# Mutating a helical minibinder against a Cytophagaceae protein

The target is a protein from Cytophagaceae annotated as a viral A-type inclusion protein, and the sequence used here may be a single domain of it.

Target sequence: MKKYILGIGLFCLVSACQDAKEKAFDTLNQEVMELHDKIMPKSEQLSNYKSKLDSLAKGPDSVHIKKLQIALDKADQSMMDWMHNFSLDSLDKMDLKNKLAYLSEQITALKNIDQLTDSTLHASKKYIK

The site is a largely helical surface with an adjoining loop, where methionines, leucines and aromatic rings lie among acidic side chains. The binder has 63 residues and meets it with two helices.

Starting binder: SLEELRRQLAEAQAKAAEVERRLAEAAGEGESPEARQRRQRLKREFSSLYVRILIIIARIQNQ

Structure prediction before any mutation:
């Protein structure tokens, strides 16, 4: 009786920890998808803004406008690089602990890309009608 | 089923790898309006596959 009670208790503790990690995975996976969906429409506008600055880049403020076009390209490239480097082929093969750590790192990276995208679009917006 | 989800995952991963190769090719096409439009279409396609893969992985994890 005592040995079965100890074994049942250990099993329940292990199962509760596994359940908590699976719920954390769902939360982090959802957050990655939400950040990606938030950034993508803004990231698509980076190329459009760069194109709209083409005529101003030939005018009297050309040095500043060309710097904005470079920043727009850099912001666009950062999102493309992130998507390229994301482990789509490897994520499903990671154990749950490594999935959680990886997704946490990616959420941080996406927040930085979101800030860069927003600030770059904002800096350019006053030259766009 | 789990077998069906793993098959869908492998298919989506293969399509994503193909779109990634096309993006790499398109990166060398310069900055014409047509080249920009082609890269935007490929970027949207890759983004859509990206989200699909994450959804499938979550379903597999919950099996």
């Amino acid at each position: 009786m005592k040995k079965y009670i100890l074994g049942i208790g250990l099993f329940c503790l292990v199962s509760a920890c596994q359940d908590a990690k699976e719920k954390a995975f769902d939360t982090l996976n959802q957050e990655v998808m939400e950040l990606h969906d938030k950034i993508m429409p803004k990231s698509e506008q980076l190329s459009n803004y760069k194109s709209k600055l083409d005529s101003l880049a030939k005018g009297p403020d050309s040095v500043h406008i060309k710097k904005l076009q470079i920043a727009l390209d850099k912001a666009d490239q950062s999102m493309m690089d992130w998507m390229h480097n994301f482990s789509l082929d490897s994520l499903d093969k990671m154990d749950l602990k490594n999935k959680l750590a990886y997704l946490s790192e990616q959420i941080t990276a996406l927040k930085n890309i979101d800030q860069l995208t927003d600030s770059t679009l904002h800096a350019s917006k006053k030259y766009i009608k | 089923s789990l077998e069906e989800l793993r098959r869908q995952l492998a298919e989506a991963q293969a399509k994503a790898a193909e779109v990634e190769r096309r993006l790499a090719e398109a990166a060398g096409e310069g900055e014409s309006p047509e080249a920009r439009q082609r890269r935007q279409r490929l970027k949207r396609e890759f983004s859509s596959l990206y989200v699909r893969i994450l959804i499938i992985i979550a379903r597999i994890q919950n099996q």

At the start, binder helix 2 makes most of the contacts, running from around target Glu44 past Met40, His36 and Met33 to Phe25. Helix 1 lies beside target Met80, His84, Leu88 and Asp92. All structures and outcomes here are computed predictions about the interface, and none is measured. Each trial mutates the best design so far, called the parent, and is compared with it.

Trial 1. Mutating binder arginine 44 and alanine 58 to tyrosines is predicted to impair binding. Arg44 rests against target Glu44 in the parent, whereas Tyr44 also reaches target Met40, Ser43, Met79, Met80 and Met83. Position 58 moves from the vicinity of target Phe25 and Asn29 to Leu91. These contacts belong to a different binding orientation, which suggests that the original one does not readily accommodate both rings.

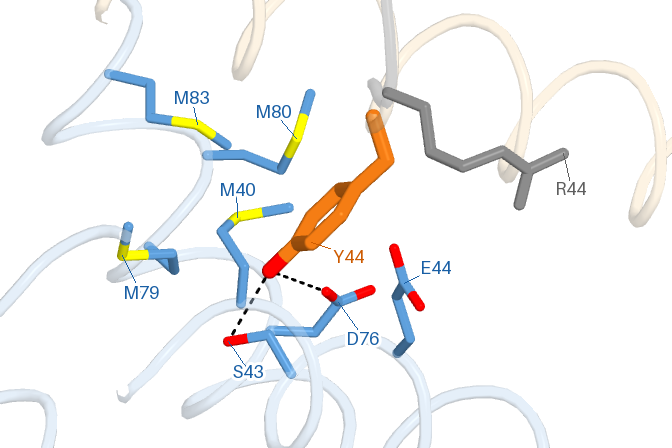
Arginine 44 to tyrosine near target Met40, Glu44 and Met80, with the old side chain gray, the new one orange and target residues blue. Only one of the repeated predictions is pictured each time, with dashes for its possible hydrogen bonds; the description keeps to bonds found in a majority of the models.

Trial 2. With binder leucine 54 and glutamine 61 changed to tyrosines, the design comes out behind in the prediction. Leu54 sits against target Asn29, Met33 and Phe86; Tyr54 keeps Phe86 but turns to Leu91 and the Asp89 backbone. Tyr61 gives up the glutamine's contacts with target Phe25 and Lys99. The binder again docks differently, and the starting design remains the parent.

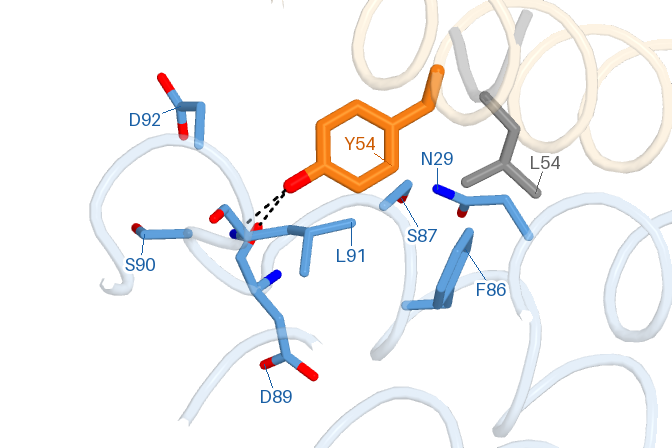
Leucine 54 to tyrosine, with target Asn29, Phe86, Asp89 and Leu91.

Trial 3. Binder alanine 16 to lysine, together with tyrosine 50 to phenylalanine, is predicted to improve binding greatly. Phe50 keeps the tyrosine's contacts with target His36, Trp82, Phe86 and Leu88 and adds Met83, while Lys16 lies against Leu88, which the alanine only grazes. Removing the hydroxyl plausibly spares the cost of burying a polar group in a mostly nonpolar pocket, although the two contributions cannot be separated. Both mutations are carried forward.

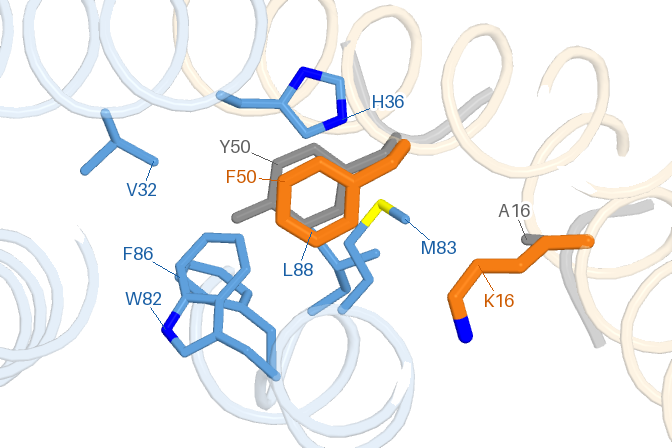
Tyrosine 50 to phenylalanine and alanine 16 to lysine, with target His36, Trp82, Met83, Phe86 and Leu88.

Trial 4. Changing binder lysine 16 to glycine and valine 51 to asparagine leaves the prediction about level. Gly16 loses target Leu88, and Asn51 trades the valine's packing against target Met33 and His36 for hydrogen bonds to His36 and Asp37. The polar gains may offset the lost packing, or neither may matter much. The parent is kept.

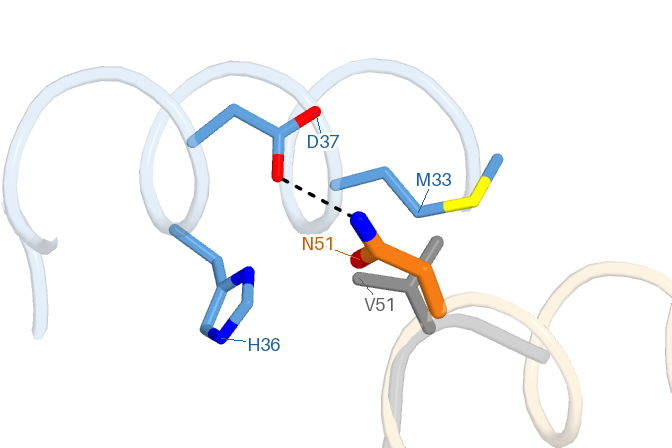
Valine 51 to asparagine beside target Met33, His36 and Asp37.

Trial 5. The combination of binder glutamate 34 to glutamine, valine 51 to threonine and alanine 58 to lysine is favored by the calculation. Threonine offers both a methyl and a hydroxyl, so Thr51 stays against target Met33 while hydrogen bonding to His36 and Asp37. Lys58 reaches target Asp26 and hydrogen bonds to Gln30. Binder position 34 makes no lasting contact in either form, though a more positive binder may suit this acidic surface. All three mutations enter the parent, where Lys16 now also forms a salt bridge with target Asp89.

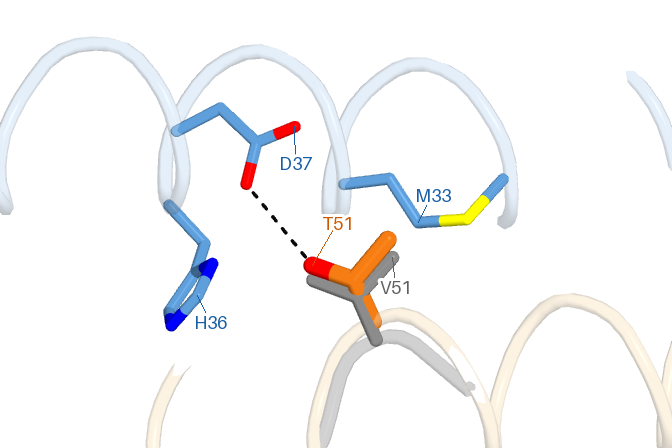
Valine 51 to threonine beside target Met33, His36 and Asp37.

Trial 6. For binder glutamate 20 to histidine with isoleucine 55 to leucine, the predicted effect is negative. His20 leans on target His84 without the glutamate's hydrogen bond, and Leu55 meets target Met33 as the isoleucine does. The cost may lie partly elsewhere, since binder Lys16 and Thr51 lose their links to target Asp89 and Asp37.

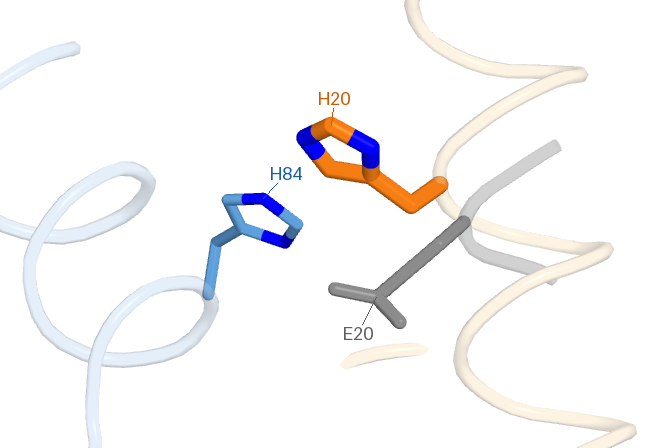
Glutamate 20 to histidine next to target His84.

Trial 7. Binder glutamine 40 to methionine, phenylalanine 50 to leucine and isoleucine 53 to valine together come out far behind in the prediction. Leu50 retains target Trp82, Met83 and Phe86 but no longer spans to His36 and Leu88, and the shorter Val53 also lets go of Leu88. Met40 gains a contact with target Glu44, apparently poor compensation for an underfilled center.

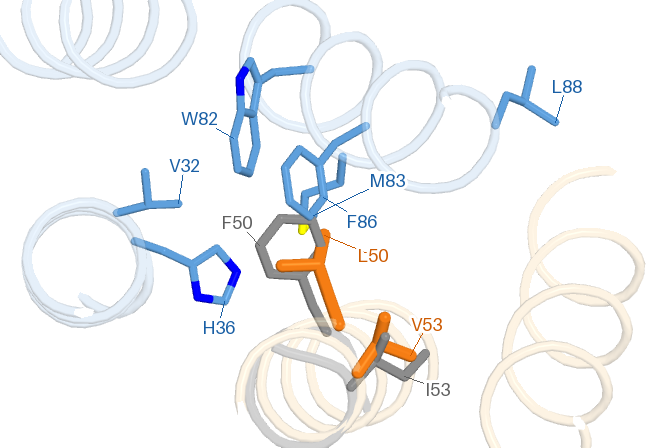
Phenylalanine 50 to leucine and isoleucine 53 to valine, with target His36, Trp82, Phe86 and Leu88.

Trial 8. Pairing binder phenylalanine 50 to leucine with isoleucine 57 to phenylalanine is predicted to destabilize the complex severely. Phe57 adds target Phe25, Leu88 and Lys99 to the isoleucine's Leu91 and Asp92, yet binder Leu50 again misses target His36 and Leu88. Two large setbacks sharing this leucine point to the loss of the ring, though neither tests it alone.

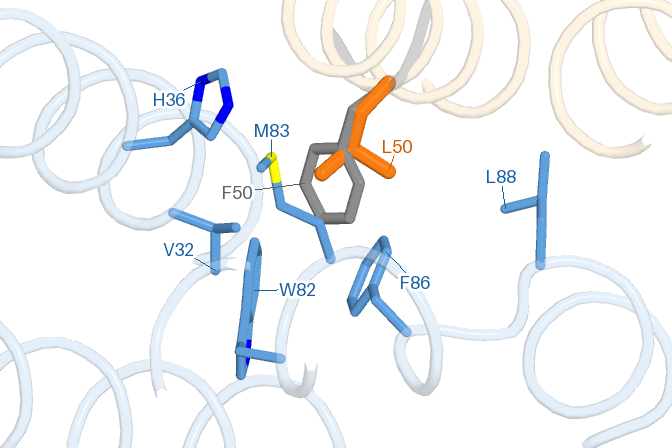
Phenylalanine 50 to leucine among target His36, Trp82, Met83, Phe86 and Leu88.

Trial 9. Mutating binder arginine 36 to tyrosine and lysine 58 to histidine is strongly disfavored by the calculation. Tyr36 settles on target Ser47, where the arginine only brushes Ser51. His58 touches target Phe25 and hydrogen bonds to Asp26 in place of Gln30. These local contacts hardly explain so large a drop. Removing two positive charges may contribute, as may the lost links to target Asp89 and Asp37.

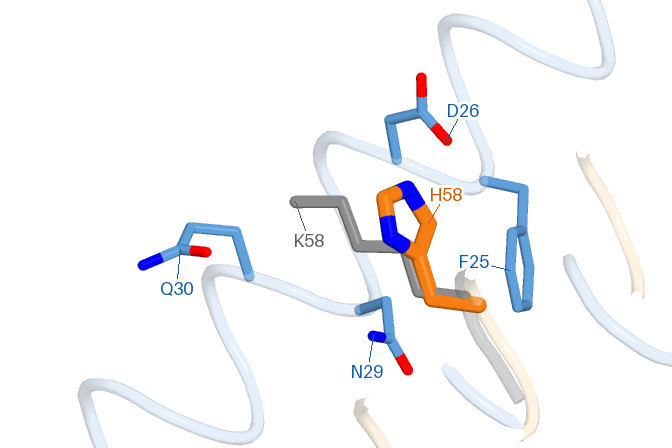
Lysine 58 to histidine, with target Phe25, Asp26, Asn29 and Gln30.

Trial 10. Binder arginine 36 to lysine plus isoleucine 53 to glutamine is predicted to impair binding. Lys36 gains a hydrogen bond to target Ser51, and Gln53 still touches target Leu88, but binder Gln13 and Lys16 disengage from Leu88 and Asp89. An amide is probably a poorer neighbor than isoleucine for that loop leucine.

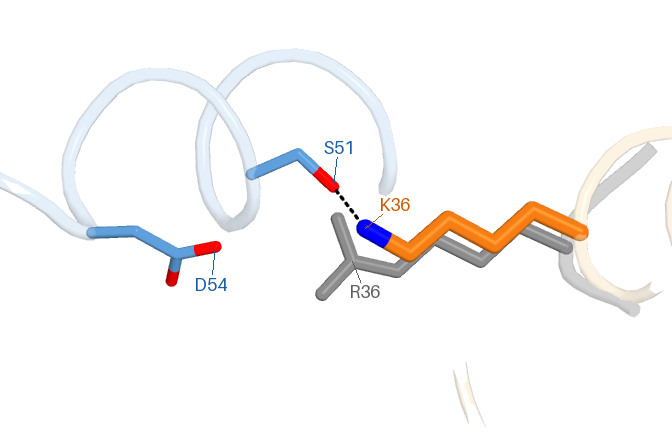
Arginine 36 to lysine near target Ser51 and Asp54.

Trial 11. When binder glutamine 13 and arginine 44 both become glutamate and isoleucine 53 becomes valine, the predicted effect is negative. Glu13 loses the hydrogen bond to the backbone of target Leu88, and Val53 falls short of that leucine. At binder position 44, a salt bridge with the target's own Glu44 gives way to adjacent negative charges. Any of these could account for the result.

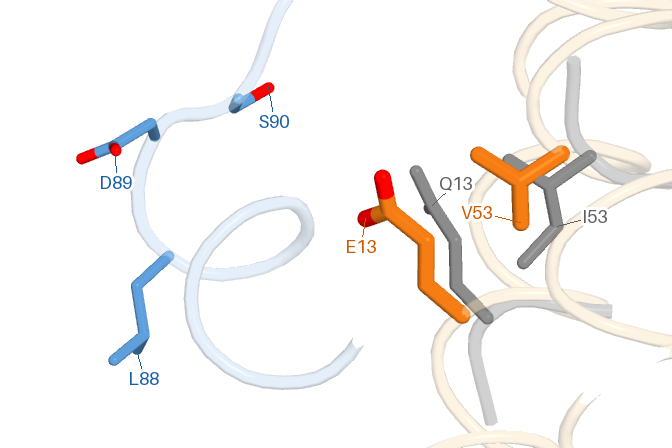
Glutamine 13 to glutamate and isoleucine 53 to valine, with target Leu88, Asp89 and Ser90.

Trial 12. Binder lysine 16 to valine, threonine 51 to valine and asparagine 62 to histidine are together about neutral in the calculation. The valines preserve packing against target Leu88 and Met33 but drop the polar links to Asp89, His36 and Asp37. His62 keeps the asparagine's hydrogen bond to target Asp26 and adds packing there. Either that compensates, or the lost links are worth little. The parent stays.

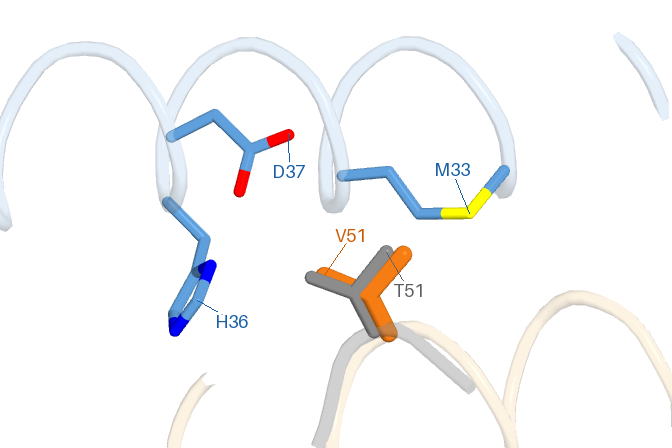
Threonine 51 to valine beside target Met33, His36 and Asp37.

Trial 13. Changing binder lysine 16 to asparagine, lysine 58 to isoleucine and glutamine 61 to isoleucine puts the design far behind in the prediction. Asn16 leaves target Leu88 and Asp89, Ile58 exchanges target Asp26 and Gln30 for Asn29, and Ile61 touches target Lys99 without the glutamine's hydrogen bond. Since other replacements of Lys16 are tolerated, suspicion falls on the loss of charge and hydrogen bonding at the end of helix 2.

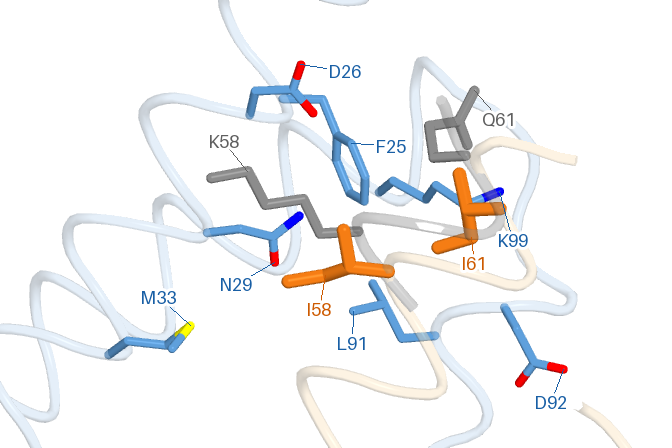
Glutamine 61 and lysine 58 to isoleucines, with target Phe25, Asp26, Asn29 and Lys99.

Trial 14. Binder glutamine 40 to asparagine with phenylalanine 50 to histidine has a large negative predicted effect. His50 hydrogen bonds to target His36 and the Met83 backbone but loses Trp82, and binder Thr51 loses its own bond to His36. Asn40 picks up target Glu44 at the rim. The pocket seems to want a nonpolar ring, as the new hydrogen bonds may not repay stripping water from an imidazole.

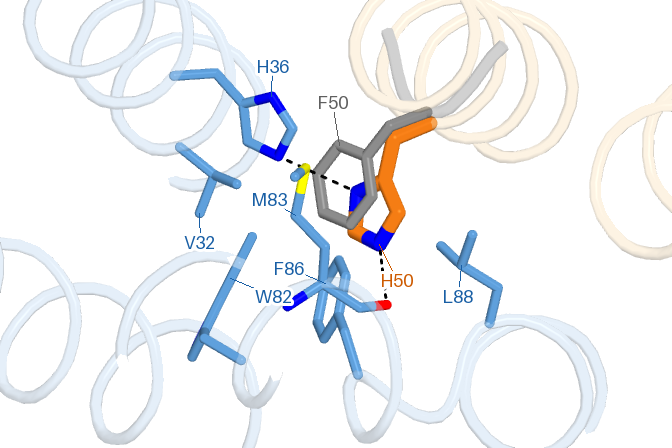
Phenylalanine 50 to histidine among target His36, Trp82, Met83, Phe86 and Leu88.

Trial 15. Mutating binder lysine 16 and serine 47 to histidines and isoleucine 57 to phenylalanine is disfavored by the calculation. His47 keeps the serine's contacts with target His36 and Met40 and adds Met79 and Met83, while Phe57 adds target Leu88. On helix 1, however, His16 makes no lasting contact, and Leu9 and Gln13 lose theirs with target Asp92 and Leu88. Extra bulk on helix 2 may be lifting that part of helix 1 away.

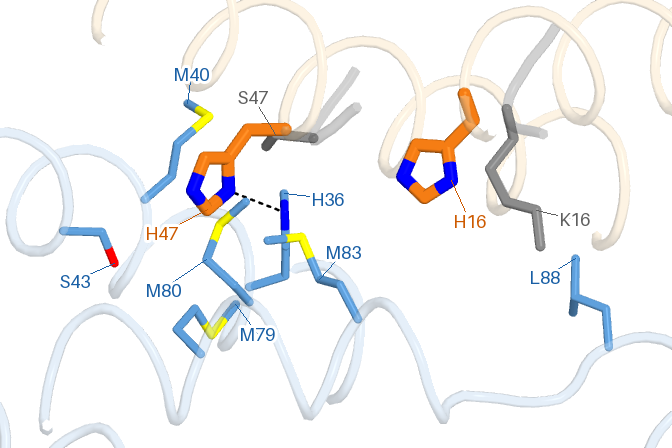
Serine 47 and lysine 16 to histidines, with target His36, Met40, Met83 and Leu88.

Trial 16. Binder arginine 6 to alanine, glutamate 20 to aspartate and arginine 44 to tryptophan are together predicted to destabilize the complex. Asp20 preserves the hydrogen bond to target His84, but the arginines' salt bridges with target Asp92 and Glu44 disappear. Trp44 lies against target Met40 and Pro41, which apparently does not make up for the charge pairing.

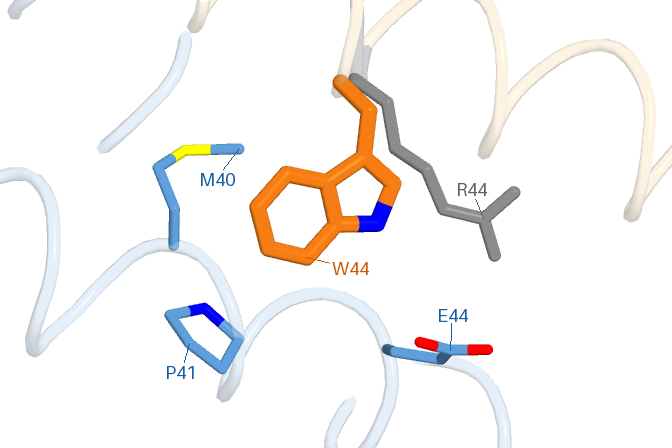
Arginine 44 to tryptophan, with target Met40, Pro41 and Glu44.

Trial 17. With binder lysine 16 to leucine, glutamine 40 to lysine and phenylalanine 46 to valine, predicted binding is essentially unchanged. Val46 keeps target Met83 and swaps His84 for Met80, so a ring looks dispensable here. Leu16 gives up target Leu88 and Asp89, and Lys40 only skims target Asn48, although it preserves the binder's net charge. None of these mutations is kept.

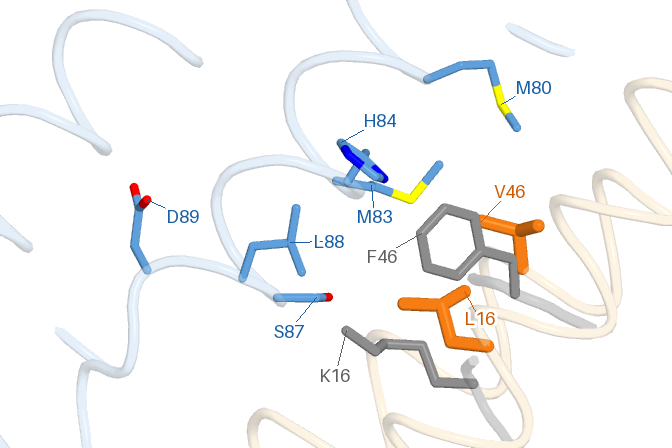
Phenylalanine 46 to valine and lysine 16 to leucine, with target Met80, Met83, His84 and Leu88.

Trial 18. The design with binder glutamine 13 to isoleucine and arginine 36 to leucine comes out behind in the prediction. Ile13 cannot make the glutamine's hydrogen bond to the target Leu88 backbone and instead sets a hydrocarbon against Asp89. Leu36, like the arginine, scarcely reaches target Ser51. The lost hydrogen bond is a likely cause, though a positive charge goes too.

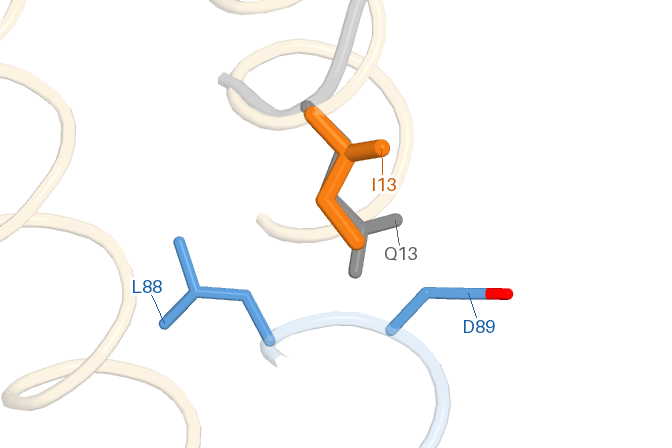
Glutamine 13 to isoleucine beside target Leu88 and Asp89.

Trial 19. Binder glutamate 20 to isoleucine, glutamine 40 to glutamate and lysine 43 to tyrosine come out roughly even with the parent in the prediction. Tyr43 forfeits the lysine's salt bridge with target Asp76 but spreads from Met80 onto Met83 and His84. Its hydrogen bond to His84 may stand in for the one lost from binder Glu20. Glu40 stays at the fringe, and the parent is retained.

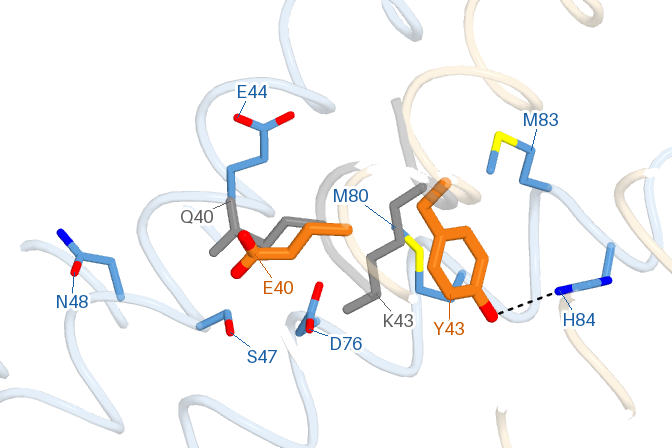
Lysine 43 to tyrosine and glutamine 40 to glutamate, with target Ser47, Asp76, Met80 and His84.

The best design is the one from trial 5, which comes out far ahead of the start in the prediction and has a confidently modelled interface. It carries alanine 16 to lysine, glutamate 34 to glutamine, tyrosine 50 to phenylalanine, valine 51 to threonine and alanine 58 to lysine.

Final binder: SLEELRRQLAEAQAKKAEVERRLAEAAGEGESPQARQRRQRLKREFSSLFTRILIIIKRIQNQ

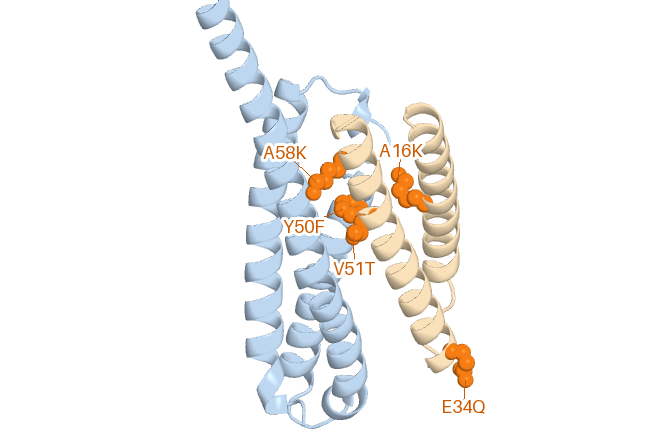
The final complex, with the target pale blue, the binder pale orange and side chains that differ from the start as orange spheres.

Because mutations always come in groups, the preferences at single positions are inferences. Most clearly, the predictions favor phenylalanine at binder position 50, filling the pocket formed by target His36, Trp82, Met83, Phe86 and Leu88. Designs with tyrosine, leucine or histidine there all fare much worse. Around it, the aliphatic side chains of binder Ile53, Leu54, Ile55 and Ile57 cover target Val32, Met33, Leu88 and Leu91, while the small hydroxyl-bearing Ser47 and Thr51 meet target His36.

At the rim, the predictions favor hydrogen bonding and positive charge: binder Gln13 to the target Leu88 backbone, Gln61 to target Lys99, and Arg6, Arg44 and Lys58 facing target Asp92, Glu44 and Asp26. Binder positions 16, 43, 46 and 51 allow some substitution in the combinations tried. The calculations disfavor designs that shrink the central hydrophobic side chains or make them polar, place an acid opposite target Glu44, or put new rings at binder positions 44, 47, 54, 57 or 58, even when those rings touch more of the target.